# Designing a minibinder for bacterial exodeoxyribonuclease 7 small subunit

Target sequence: MDFEKKLGRLEEIVQKMEKGDLALEESLKLFEEGVKLSRECHQRLNEAESKVKLLMSVGADGQPVTTDFTSEEN

Starting binder: MSFDEFFRRAVRLYAQAPDDPVRFRAFLRLLVNAVEGNGKISKEELMEKLRNSPWFRRNPRALRRILRAVERELQ

A model of the two together, with the target as the first chain:
């Protein structure tokens, strides 16, 4: 599922949850799907951002624009 | 599904990003719907389950925030 379809589905999920006439199982299912889609959207944005930063670093040839690599995970 | 299983799974999903305001609102809406939409649990029973949740016991600021929000929505 591409990024634009993920955003459209998130909007649909929000609208269904706002109406408030859902069975417990259905509401939890929508919440789970929304969490998954949100994580996937954030992951793709982070990957694109990292690729842009890497390209800028390689093109500049060894200047220390790579300091943003130091925000690393434990 | 039982309300206890529903609640446990909902808290687990919320706990993955408790500082995300969008997830907070979605979690709040989920809980309010369980009280109003289906009458599966009373407001008082919901608030007790929140107070007794192991995650919320370890996260008292989050507990206070969600209890206040539930109270306002169900008044």
């Amino acid at each position: 599922m591409d990024f634009e379809k993920k955003l459209g589905r998130l909007e649909e999920i929000v609208q269904k949850m706002e109406k408030g006439d859902l069975a417990l199982e259905e509401s939890l299912k929508l919440f789970e799907e929304g969490v998954k889609l949100s994580r996937e959207c954030h992951q793709r944005l982070n990957e694109a951002e990292s690729k842009v930063k890497l390209l800028m670093s390689v093109g500049a040839d060894g200047q220390p624009v790579t300091t943003d690599f130091t925000s690393e995970e434990n | 599904m039982s309300f206890d299983e529903f609640f446990r799974r909902a808290v687990r999903l919320y706990a993955q990003a408790p500082d995300d305001p969008v997830r907070f609102r979605a979690f709040l809406r989920l809980l309010v719907n369980a009280v109003e939409g289906n009458g599966k649990i009373s407001k008082e029973e919901l608030m007790e389950k929140l107070r007794n949740s192991p995650w919320f016991r370890r996260n008292p600021r989050a507990l206070r925030r969600i209890l206040r929000a539930v109270e306002r929505e169900l008044q």

All structures here are predicted, and each outcome reflects a computed score of the interface rather than a measurement.

## The central patch around target F31

Problem: The starting binder is the first working design. What does R to D at position 23, in its second helix, do?

Solution: Predicted affinity falls sharply. Binder R23 rests against target F31 and V35, whereas the variant cannot be placed reliably on the target. A short, charged side chain probably suits this nonpolar patch poorly.

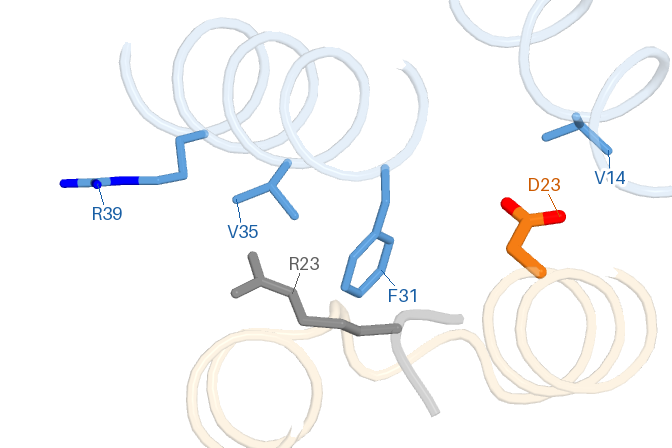
R to D at position 23, overlaid on the earlier pose, with the old side chain gray, the new one orange and target V14, F31, V35 and R39 blue. Throughout, dashed lines are the polar contacts of just the one model drawn; the description keeps to bonds found in a majority of the models.

Problem: How does L to E at position 30, further along that helix, fare?

Solution: The variant is far inferior by the score and has no dependable modelled pose. Binder L30 nestles among target M17, S27, L28 and F31, where burying a carboxylate is likely to be costly.

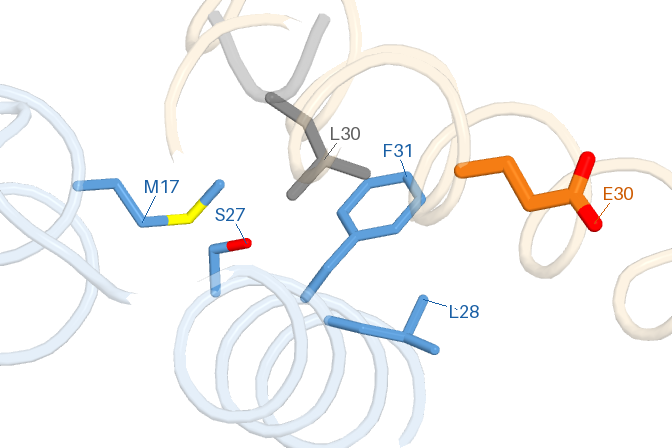
L to E at position 30, overlaid on the earlier pose beside target M17, S27, L28 and F31.

Problem: What follows from R to F at position 23?

Solution: Predicted affinity hardly moves, so R stays. The ring meets target G34, V35 and S38 instead of F31 and V35. Binder Y14 and P18 gain contacts while binder N38 loses a hydrogen bond, suggesting an even trade.

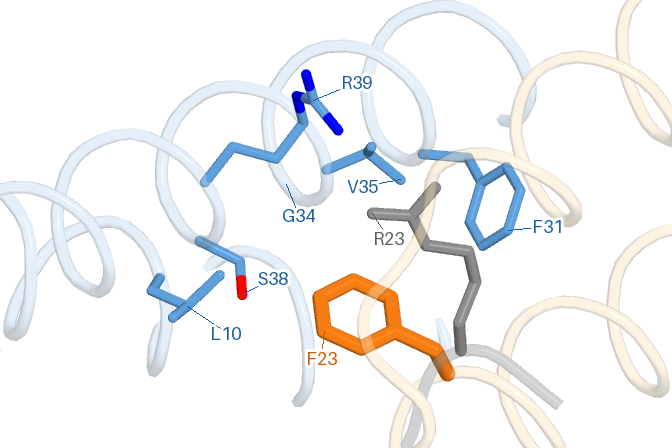
R to F at position 23, with target F31, G34, V35 and S38.

Problem: In the first helix, what does L to A at position 13 do?

Solution: It is predicted to stabilize the complex and enters the working design. Like leucine, alanine touches target F31 and E32. Binder Y14, A17 and P18 now reach target F31, V35 and R39, respectively, although binder R23 loses its packing and N38 its hydrogen bond. The smaller residue may let the helix settle closer.

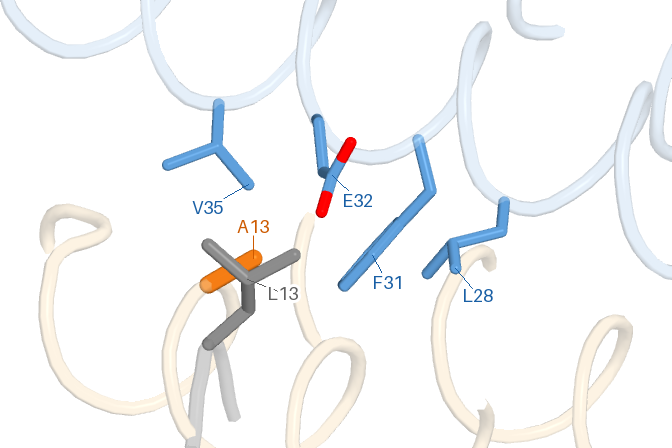
L to A at position 13, with target F31, E32 and V35.

Problem: How does A to L at position 26, in the second helix, compare?

Solution: Predicted affinity rises, and the change is kept. Leucine retains alanine's contacts with target M17 and F31 and adds V14 and G34, apparently filling spare nonpolar space. Binder D20 also gains a hydrogen bond to target S38, binder V22 meets target L10, and binder R29 forms a salt bridge with target E18.

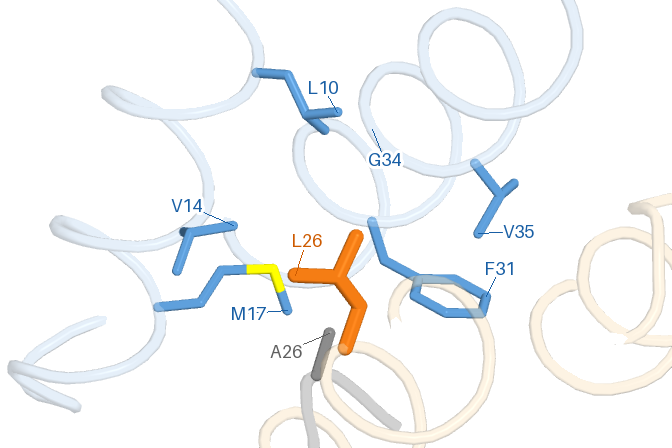
A to L at position 26, with target V14, M17, F31 and G34.

Problem: What about A to M at position 10, in the first helix?

Solution: This is predicted to destabilize the complex greatly. Both residues only graze target L28 and F31. Contacts appear at target L24 and S27, but those just gained at L10 and E18 disappear, hinting that the extra bulk shifts the binder.

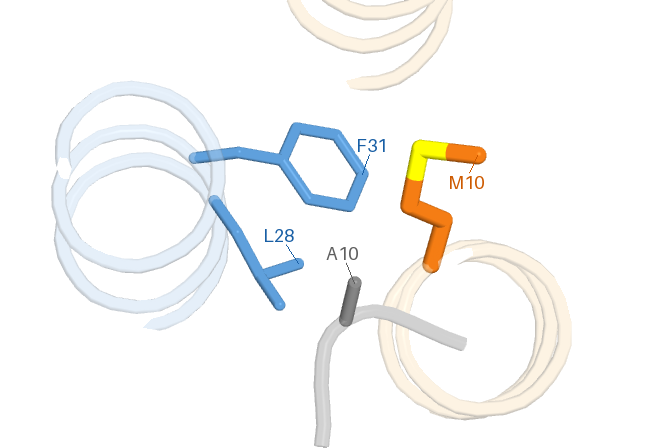
A to M at position 10, with target L28 and F31.

Problem: And A to I at position 10?

Solution: By the score, it is far inferior to the working design. Isoleucine presses on target F31, but binder Y14, A17 and P18 lose their packing, and binder R23 approaches the similarly charged target R39. Both replacements suggest that position 10 has little room.

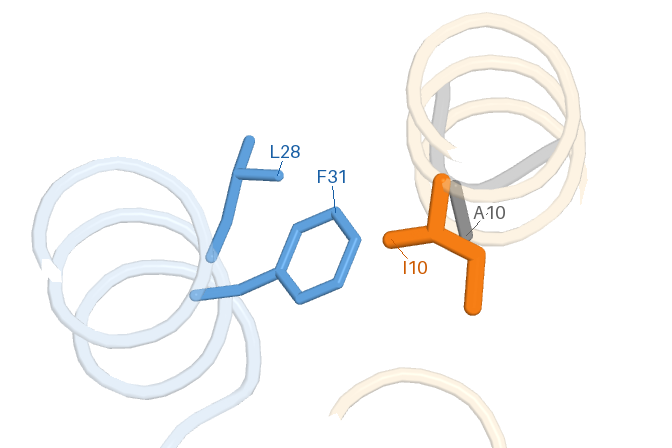
A to I at position 10 near target L28 and F31, with the old binder overlaid on the new pose.

## The flanks of the interface

Problem: What is the effect of R to N at position 29, in the second helix?

Solution: The score is essentially unchanged, and R remains. Asparagine gives up the salt bridge to target E18 but lies against M17 and E18, so that charge pair seems dispensable.

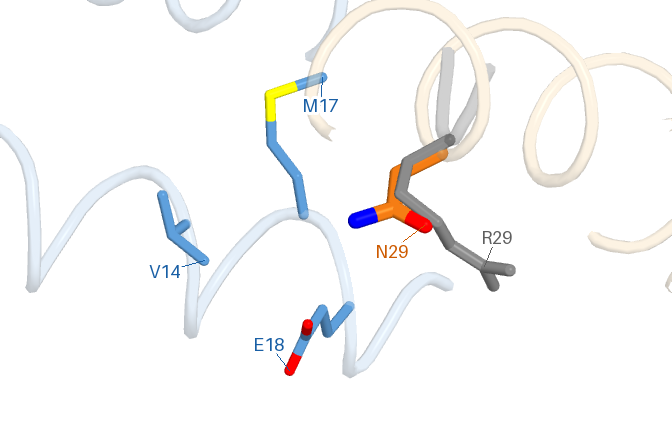
R to N at position 29, with target M17 and E18.

Problem: One turn along, how does N to Y at position 33 fare?

Solution: Predicted affinity falls steeply. Asparagine's hydrogen bond to the backbone of target L22 gives way to a ring resting on target G20. Binder N38 also loses its bond to that backbone, and binder K40 leaves target L24. A compact amide probably fits this target loop more closely.

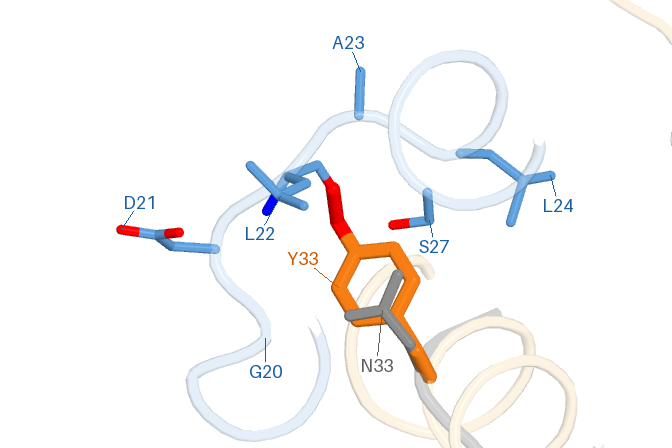
N to Y at position 33, with target G20, L22 and L24.

Problem: What happens with D to S at position 20, in the loop between the first two helices?

Solution: The variant scores about level, so D stays. Aspartate hydrogen-bonds to target S38, which serine merely brushes. That bond appears to contribute little.

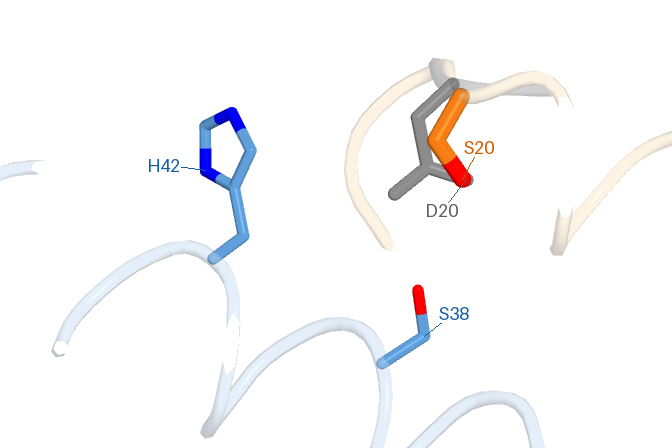
D to S at position 20, with target S38 and H42.

Problem: What does F to E at position 6, in the first helix, bring?

Solution: A large destabilization of the complex is predicted. Glutamate still touches target L24 and L28, but presumably its charge is a poor substitute for an aromatic ring between leucines. Despite new contacts elsewhere, binder M1 and R9 lose their packing against target L28.

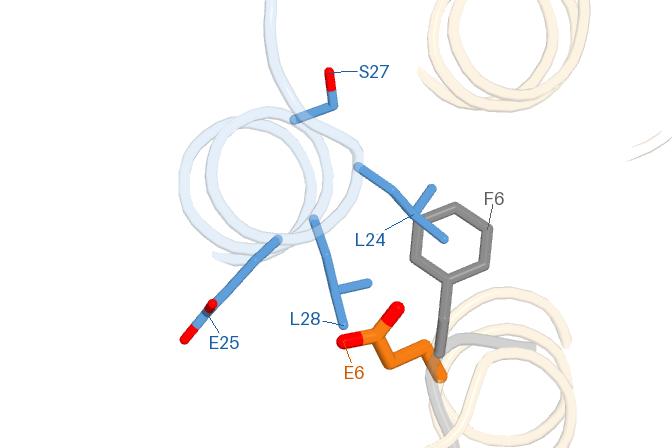
F to E at position 6, with target L24, E25 and L28.

Problem: How does V to R at position 22, early in the second helix, compare?

Solution: It is inferior by the score. Valine touches target L10 and S38, while arginine keeps only L10. A compact nonpolar group may fit here more easily than a long, charged one.

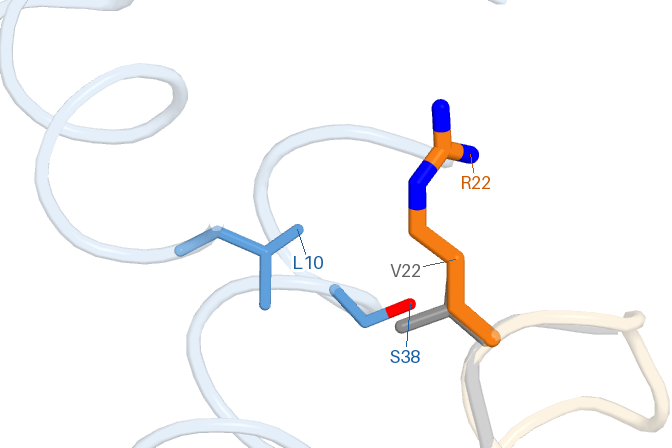
V to R at position 22, with target L10 and S38.

## The target loop and neighboring L24

Problem: Late in the second helix, what does N to F at position 38 do?

Solution: Predicted affinity falls. Asparagine touches target L24 and hydrogen-bonds to the L22 backbone. Phenylalanine spreads over target L22, A23 and L24 but cannot make that bond. Binder N33 loses its own bond too, and binder K40 its packing. The broader contact apparently fails to repay these losses.

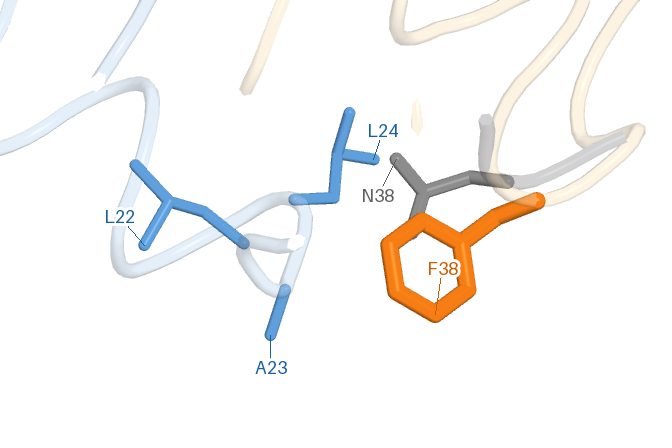
N to F at position 38, with target L22, A23 and L24.

Problem: Next door, what comes of G to L at position 37?

Solution: The change is predicted to destabilize the complex. Glycine has no consistent partner, whereas leucine reaches target G20. Binder N33 switches its backbone hydrogen bond from target L22 to M17, and the salt bridge to target E18 disappears. Disturbed bonding at the loop is a plausible cause.

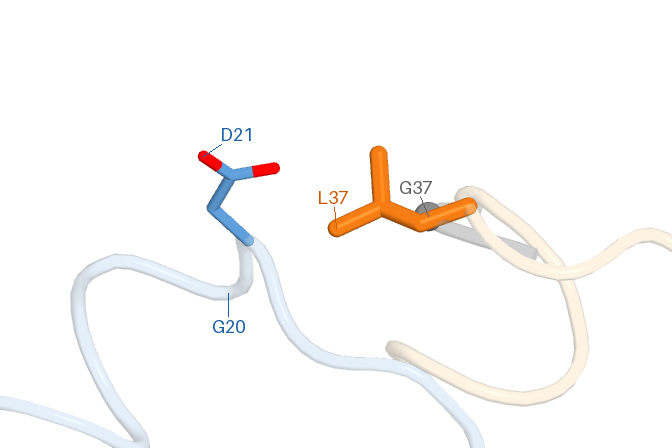
G to L at position 37, with target G20 and D21.

Problem: How does K to A at position 40, in the loop after the second helix, fare?

Solution: The variant is superior by the score and becomes the working design. Both residues touch target L24, so the contacts leave the gain unexplained. Removing a flexible, charged group beside leucine may help.

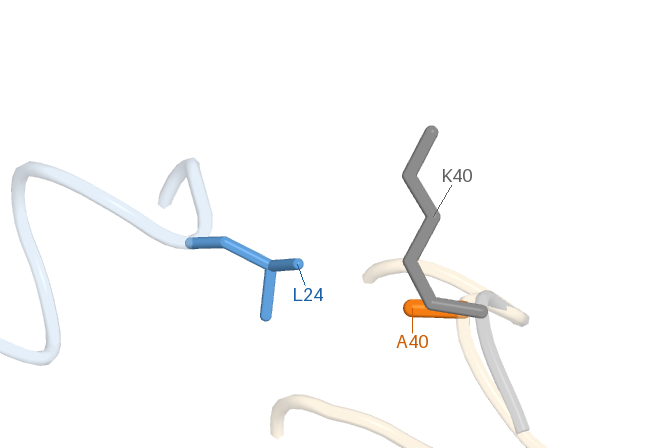
K to A at position 40, with target L24.

## The target helix from L28 to R39

Problem: What is the effect of Y to F at position 14, in the binder's first helix?

Solution: Predicted affinity holds steady, and Y is retained. Either ring lies against target F31, suggesting that the hydroxyl matters little.

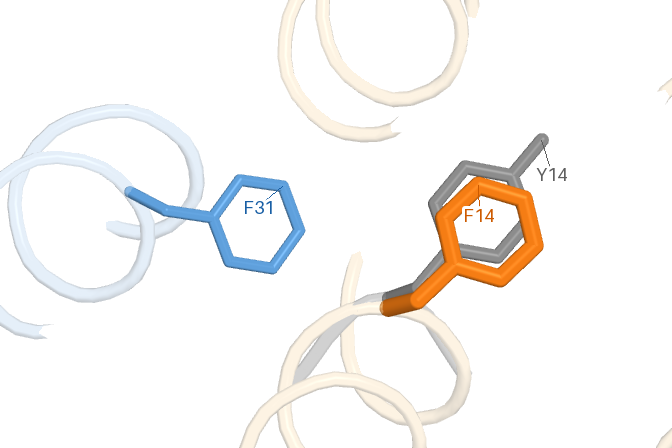
Y to F at position 14, with target F31.

Problem: In the second helix, what does R to V at position 23 do?

Solution: Predicted affinity rises, and valine is carried forward. In the working design, arginine only skims target F31 and V35, while valine sits against both. Binder Q16 gains a hydrogen bond to target R39, though binder P18, V22 and N33 each shed some packing. Considering the earlier D and F variants, this site seems to favor a side chain both compact and nonpolar.

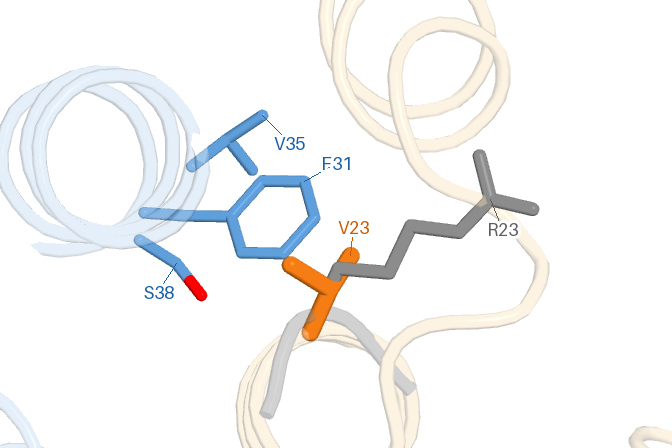
R to V at position 23, with target F31, V35 and S38.

Problem: What follows from R to N at position 9, in the first helix?

Solution: The score is much the same, so R stays. Contact with target L28 survives, while target E32 loses both the salt bridge and its contact with binder A13. This charge pair also looks optional.

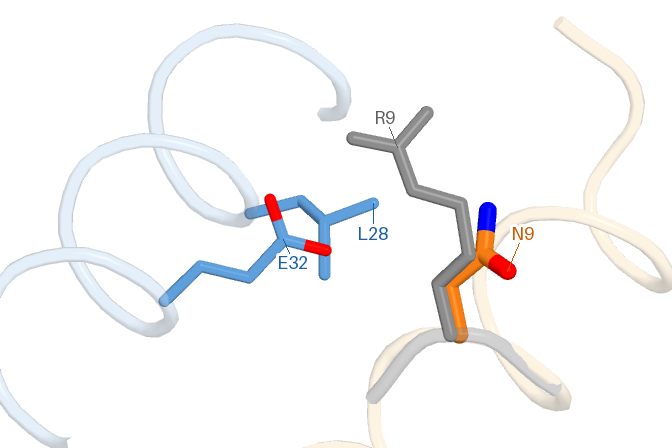
R to N at position 9, with target L28 and E32.

## The whole interface

The best design overall carries L to A at position 13, R to V at position 23, A to L at position 26 and K to A at position 40. It is far superior to the start by the score, and its interface is modelled with confidence.

Final binder: MSFDEFFRRAVRAYAQAPDDPVVFRLFLRLLVNAVEGNGAISKEELMEKLRNSPWFRRNPRALRRILRAVERELQ

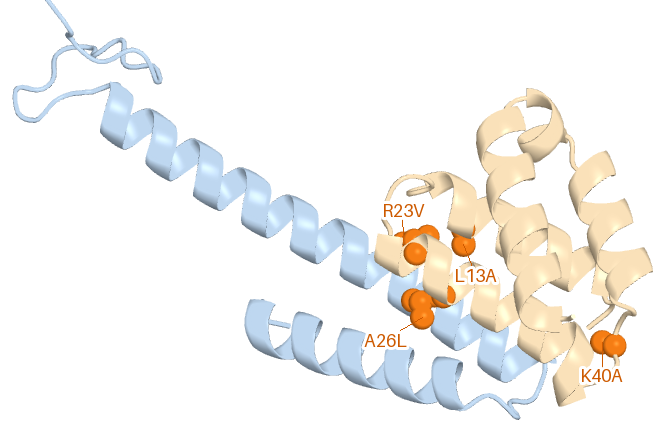
The final complex, with the target pale blue, the binder pale orange and side chains that differ from the start as orange spheres.

The predictions favor a fitted nonpolar core around target M17, F31 and V35: valine at binder position 23, leucines at 26 and 30, and aromatic rings at 14 and the untested 27. Binder F6 extends this surface over target L24 and L28, while alanine is favored at binder positions 10, 13 and 40.

At the target loop, the predictions favor binder N33 and N38, whose amides hydrogen-bond to the backbone. The polar interactions of binder R9, D20 and R29 appear individually expendable. The features to avoid are acidic residues at binder positions 6, 23 and 30, arginine at 22, extra bulk at 10 and 37, and aromatic rings at 33 and 38.